The target was a DUF2493 domain-containing protein from a marine sediment metagenome.

Target sequence: MKLLVTGDREWDRTDSMVDAFEDLFGTYNVKPSDIILIHGNCRGADKMAGEIGEFLGIDVRSYPAHWRHTDECLKDCREMQGRPAGVIRNGKMLTDNPDIELALSFHTDLAKSKGTGDMCRRVDKAGIDRRHFDD

Starting binder: MSKKEKLKEAEDEFLTKVMILKLRFKIKVEDYGEDVDDALKTFHEDMDKALEAYRETVKKIEEEQ

Modelled complex:
């Protein structure tokens, strides 16, 4: 199963996220080694999911946004750089992973979010099942 | 599905539960500052339940023809 996680940069409910993963394992009859976890490498929900995933033995793959270019970014990165780099990264996560089967979103007020809201809209438009957690 | 495959699935399910219980214990102590003895009691109780469930599953598989 390829799994996407997105959410609040202020998400601090570690227990809630563990509950969501355990429910996922039971509902889809999967174990940690069957999962590839995709996240945007933001603080909060993204990094929390990465840490939990690593503890559980999940194959964790992060997609950081390139907010600034370095000399090492000259190849394919420059055309992707710009405002908003997080939105470009969100698009790339889906383009590079057309086989995502499920998304988890963690945000207390999704309607007011910018980055999490953008990712959720893209996930929904792609027809990917999404489970939302507001605490 | 073969008996061998069913036994492997049962083992994998049990080991996944053990990893979850270890993570919950770690979170309780490190993130929430819970008393270690209280967290250990919960961990042991949940581990006993997981082990019993695993033993029941193995017993049922071993009784299959």

All structures and outcomes described here were predicted by computation, and none was measured.

The first design applied D12G+R24M+Y32M to the starting binder, the initial baseline. Binder D12 had formed a salt bridge with target K31, R24 had bridged target D19 and E22 while resting on V18, and Y32 had hydrogen-bonded to target D15. The set was predicted to be highly detrimental to binding relative to the baseline. No reliable pose emerged, plausibly because glycine and methionine could not replace the lost charges.

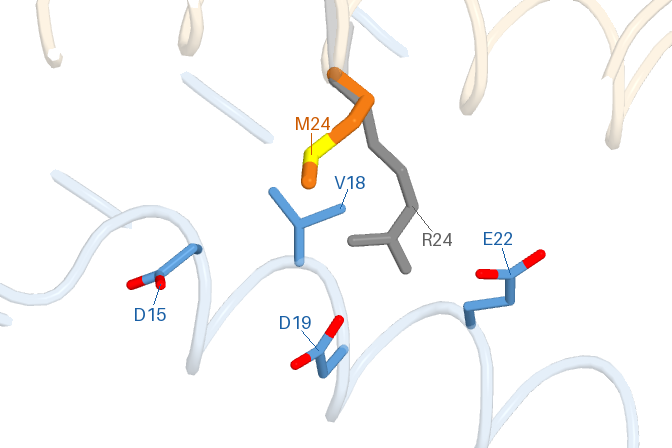
R24M on the baseline pose near target D15, V18, D19 and E22, with the old side chain gray, the new one orange and target residues blue. These views use one predicted model apiece and draw its polar contacts as dashes; only those that persist from model to model count as bonds in the text.

In E9N+T16E+I20N+L23V, binder E9 had grazed target N29, and T16 had lain against target F25 and P32. Binder I20 had covered target E22, F25 and L56, and L23 a hydrophobic patch of target V18, I52, F55 and L56. On this prediction, the substitutions would make binding much weaker. The binder could not be placed with confidence, and polar groups at 16 and 20 probably suited the largely nonpolar surface poorly.

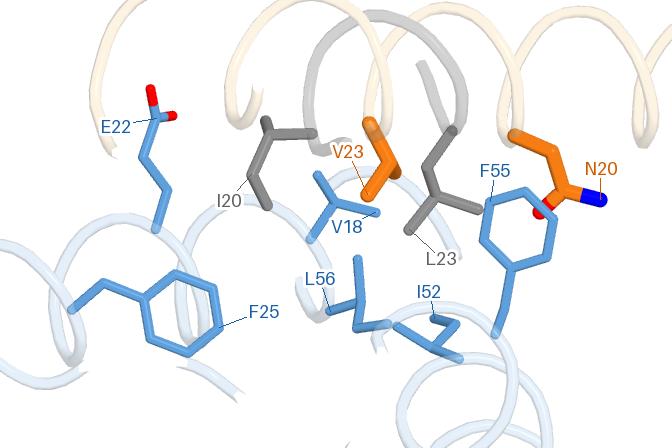
L23V and I20N with target V18, E22, F25, I52, F55 and L56.

D12V+M19F+L23A+R24K replaced two salt-bridging residues, the leucine on the patch, and M19, which had leaned on target F55. Here the substitutions sharply lowered predicted binding. The pose was uncertain, but alanine may have been too short to cover the patch.

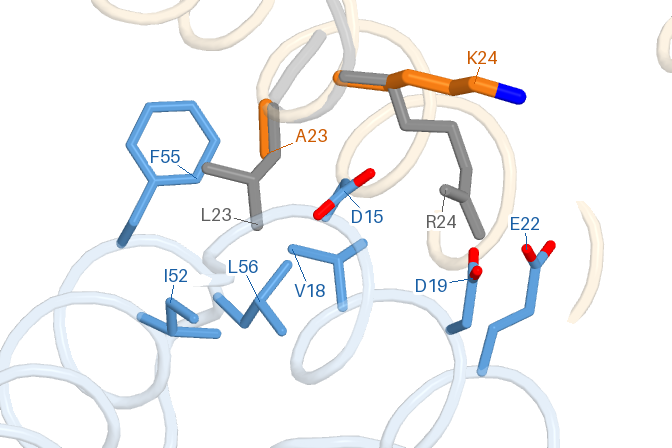
L23A and R24K on the baseline pose, with target D15, V18, D19, E22, I52, F55 and L56.

The binder was next altered by T16R+L23R+I27K+Y32F, at positions that had touched target F25 and P32, the patch, T14 and D15, respectively. Its modelled grip was thereby greatly loosened. No dependable complex was found, perhaps because burying charges against nonpolar side chains strips them of water without compensation.

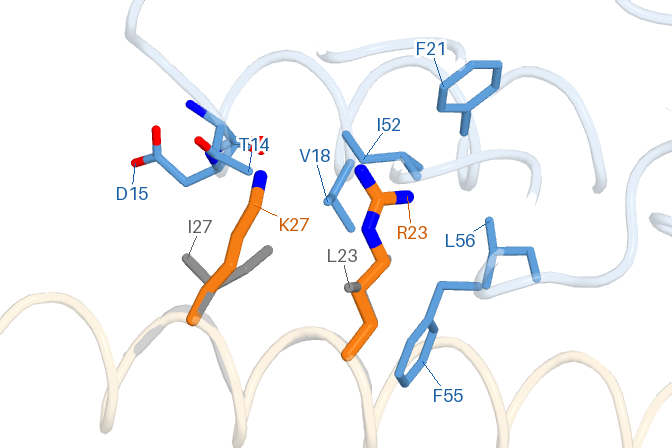
L23R and I27K on the baseline pose, with target T14, D15, V18, F21, I52, F55 and L56.

L23Q+R24K+D31E changed the leucine on the patch, the bridging arginine, and D31, which had hydrogen-bonded to target T14. The mutant was expected to bind far less avidly than the baseline. Its contacts were unresolved. Glutamine may have been too polar, and lysine, although positive, lacks the broad guanidinium group that helps arginine span two carboxylates.

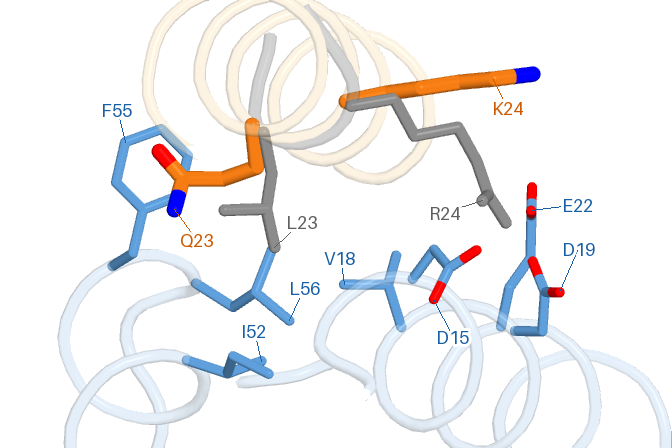
R24K and L23Q on the baseline pose, with target D15, V18, D19, E22, I52, F55 and L56.

In M19F+R24L+I27Q+D31K, the methionine had met target F55, the arginine the acidic pair of target D19 and E22, and the other two target T14. The combination was predicted to be strongly detrimental to binding. It gave no trustworthy pose, with the loss of the arginine's salt bridges one possible cause.

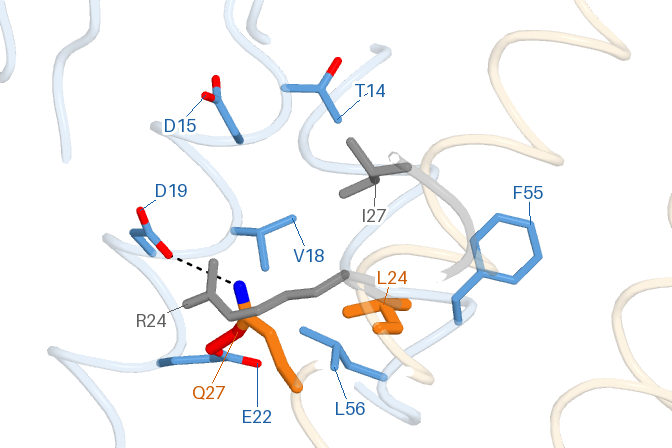
R24L and I27Q with target T14, D15, V18, D19, E22, F55 and L56.

D12E+L23V+Y32F exchanged the partners of target K31, the patch and target D15 for chemically similar residues. By the computation, this would make binding much weaker. No clear binding mode remained. Shape may have mattered alongside chemical class, since valine reaches less far than leucine and is less suited to a helix.

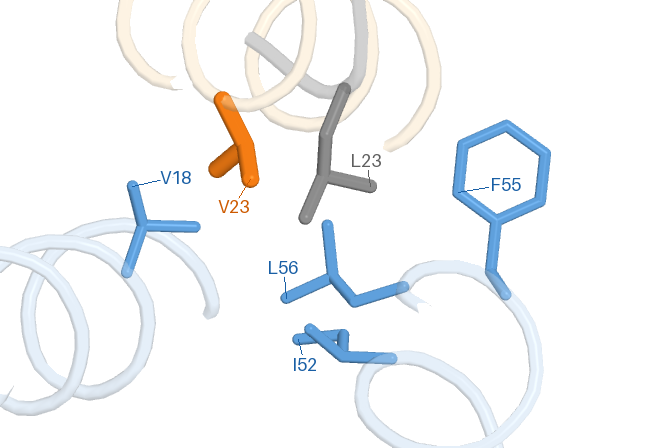
L23V with target V18, I52, F55 and L56.

M19L+R24Q+D31P replaced residues that had contacted target F55, the acidic pair and target T14. Here predicted binding fell steeply. The binder had no settled placement, possibly because glutamine could not form salt bridges and proline disturbed the helix.

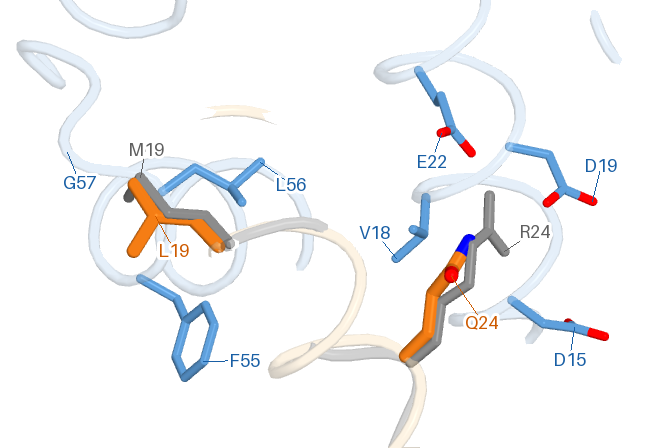
R24Q and M19L on the baseline pose, with target D15, V18, D19, E22, F55, L56 and G57.

The binder was then altered by T16N+K17Q+D31M+Y32N. Its K17 had formed a salt bridge with target E22, T16 had met target F25 and P32, and D31 and Y32 had hydrogen-bonded to target T14 and D15. Its predicted grip was loosened severely. Without a reliable pose the cause stayed open, though disturbing several polar contacts together probably contributed.

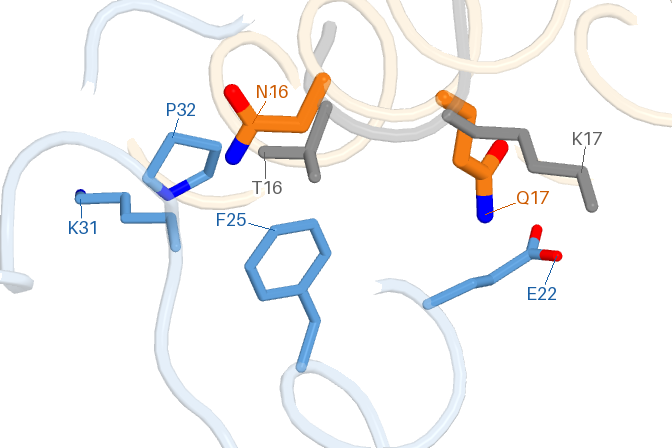
T16N and K17Q with target E22, F25, K31 and P32.

E9Q+I20V+L23Y, still made on the starting binder, changed the glutamate near target N29, the isoleucine on target E22, F25 and L56, and the leucine on the patch. This mutant was expected to bind more avidly, and it became the baseline. Binder Q9 hydrogen-bonded to target N29, V20 made only light contact, and Y23 lay across target T14, V18, I52 and F55. The ring presumably kept the patch covered, but no single substitution could be credited.

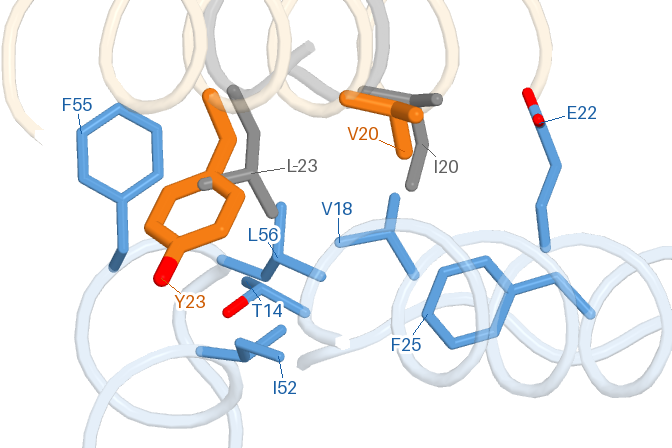
L23Y and I20V with target T14, V18, E22, F25, I52, F55 and L56.

T16Q+M19F+R24L replaced the threonine on target F25 and P32, the methionine on target F55 and the arginine at the acidic pair. Relative to the new baseline, it was predicted to be very detrimental to binding. The pose was again unreliable, and leucine may have left the target's carboxylates poorly compensated.

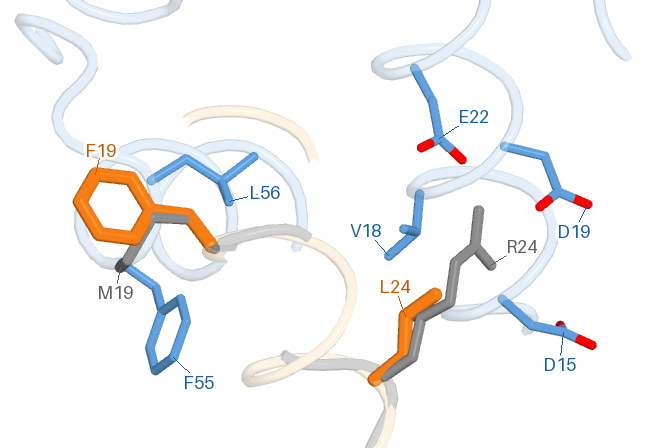
R24L and M19F on the baseline pose, with target D15, V18, D19, E22, F55 and L56.

In E13K+I27V+Y32F, binder E13 had brushed target N29, I27 had rested on target T14, and Y32 had hydrogen-bonded to the backbone of target D15. On this prediction, binding would be about the same, so the baseline was kept. Binder K13 and V27 preserved the old contacts, F32 had no steady partner, and V20 settled against target E22. The tyrosine's hydrogen bond thus seemed dispensable, unless other changes offset its loss.

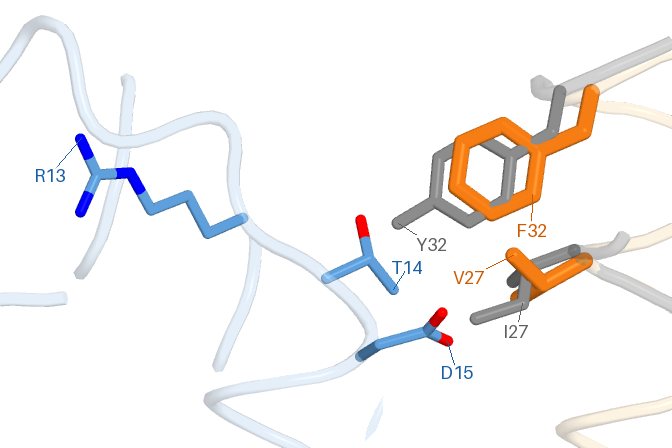
I27V and Y32F with target R13, T14 and D15.

D12F+K17F+Y23Q replaced the salt-bridge partners of target K31 and E22, along with the tyrosine on the patch. Here the substitutions lowered predicted binding. The binder adopted a different pose, with F12 on target T14, E51, I52 and F55, Q23 on target P32, and F17 lacking steady contact. The patch had apparently recruited a new aromatic ring once position 23 turned polar.

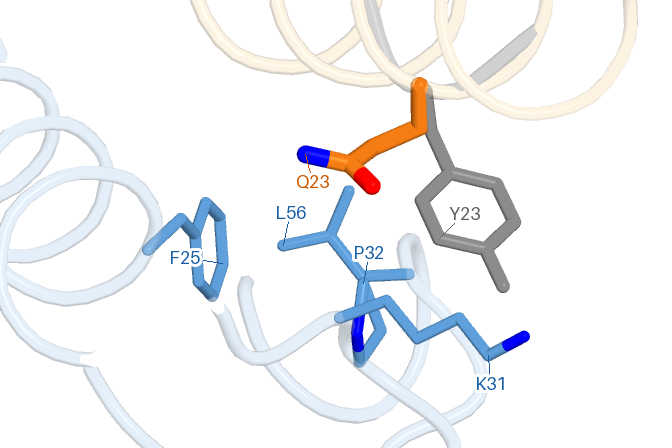
Y23Q with target F25, K31, P32 and L56, the old binder laid onto the new pose.

The binder was altered by E13Q+M19A+Y23L, where the old residues had grazed target N29, leaned on target F55 and covered the patch, respectively. Its modelled grip was thereby tightened, and this design became the baseline. Binder Q13 gained a hydrogen bond to target N29 as Q9 lost its own. Binder L23 again met target V18, I52, F55 and L56, A19 only skimmed the last two, and V20 pressed on target E22. Leucine beside a small neighbor may have seated the helix better, though the substitutions were not tested separately.

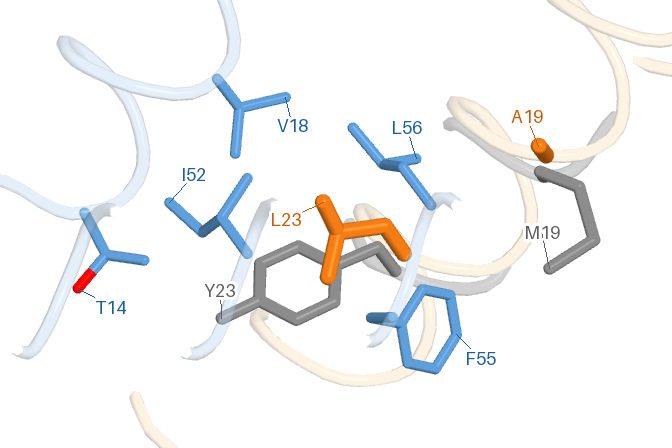
Y23L and M19A with target T14, V18, I52, F55 and L56.

Q9G+T16I+L23S+I27S changed a light contact with target N29 and the residues resting on target F25 and P32, the patch and T14. The mutant was expected to bind much less avidly than the baseline. In its altered pose, binder I16 lay on target E51, I52 and F55, S23 hydrogen-bonded to target D19, and G9 and S27 made no steady contact. Serine probably could not hold the patch, which again found another nonpolar partner.

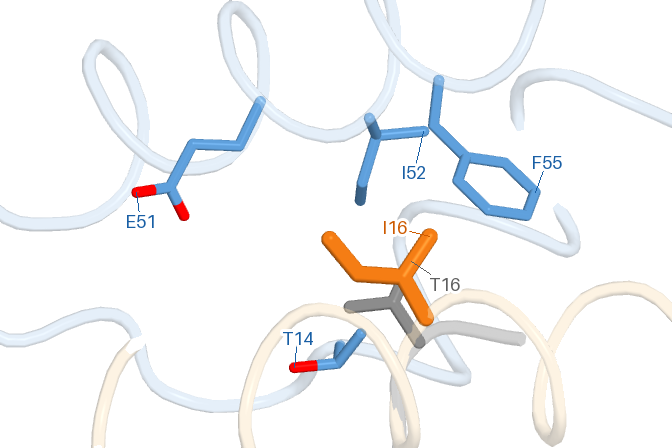
T16I with target T14, E51, I52 and F55, the old binder laid onto the new pose.

In K17Y+A19D+R24H, the two basic residues had supplied the salt bridges to the acidic pair, and A19 had skimmed target F55 and L56. The set was predicted to be severely detrimental to binding. No credible pose resulted, perhaps because positive charge was withdrawn from the acids while a carboxylate was set beside nonpolar residues.

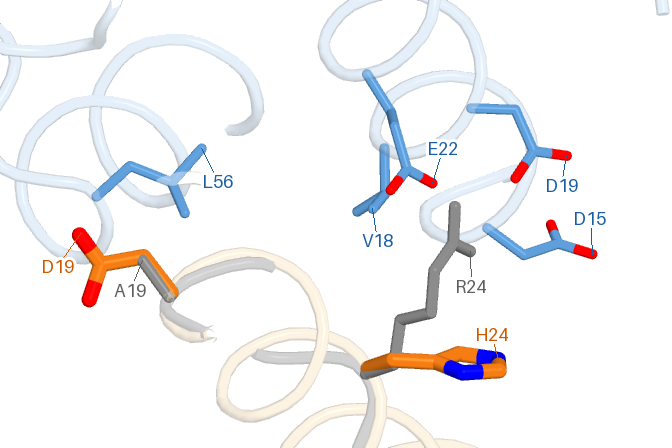
R24H and A19D on the baseline pose, with target D15, V18, D19, E22 and L56.

In K4A+K22A+D31I+Y32H, binder K4 had lacked steady target contact, K22 had lain against target F55, D31 had by now only brushed target T14, and Y32 had hydrogen-bonded to target D15. On this prediction, the substitutions would make binding stronger, and they were kept. Binder A22 still met target F55, I31 rested on target T14, and H32 retained both the packing and the hydrogen bond with target D15. Isoleucine against the threonine may have helped, while the contacts did not explain any effect of K4A.

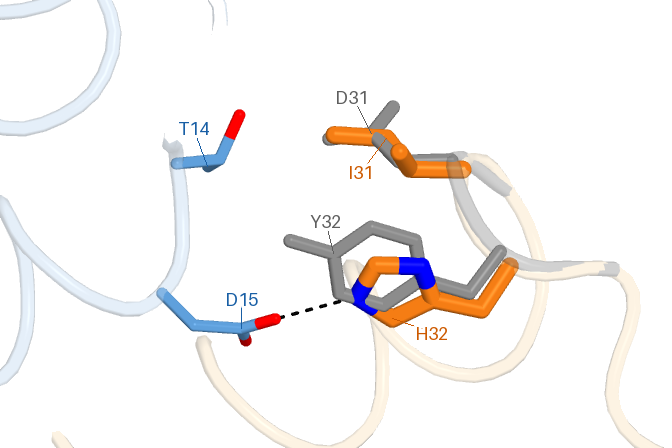
Y32H and D31I with target T14 and D15.

This design was the best overall and was predicted, with a confident interface, to bind far better than the start. It carried K4A+E9Q+E13Q+M19A+I20V+K22A+D31I+Y32H.

Final binder: MSKAEKLKQAEDQFLTKVAVLALRFKIKVEIHGEDVDDALKTFHEDMDKALEAYRETVKKIEEEQ

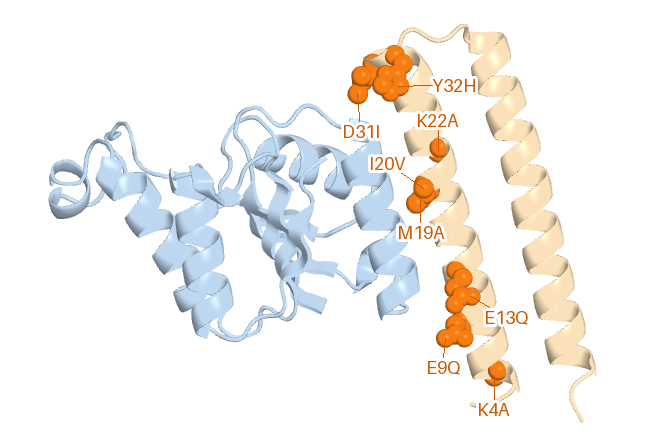
The final complex, with the target pale blue, the binder pale orange and side chains that differ from the start as orange spheres.

The predictions favored a single binder helix presenting a hydrophobic center flanked by charges. Position 23 called for leucine, or possibly tyrosine, on the patch of target V18, I52, F55 and L56. Around it, binder T16 and V20 covered target F25, A22 and K26 met target F55, and alanine sufficed at 19. The favored charges were binder R24 against target D19 and E22, binder K17 against target E22, and binder D12 against target K31. At the edges, the best design placed isoleucines at 27 and 31 on target T14, and hydrogen-bonding Q13 and H32 at target N29 and D15.

The predictions disfavored designs with a short, strongly polar or charged residue at binder position 23, and every design that replaced D12, T16, K17 or R24, even with the charge conserved. Because substitutions always came in groups, these preferences remained inferences about the individual positions.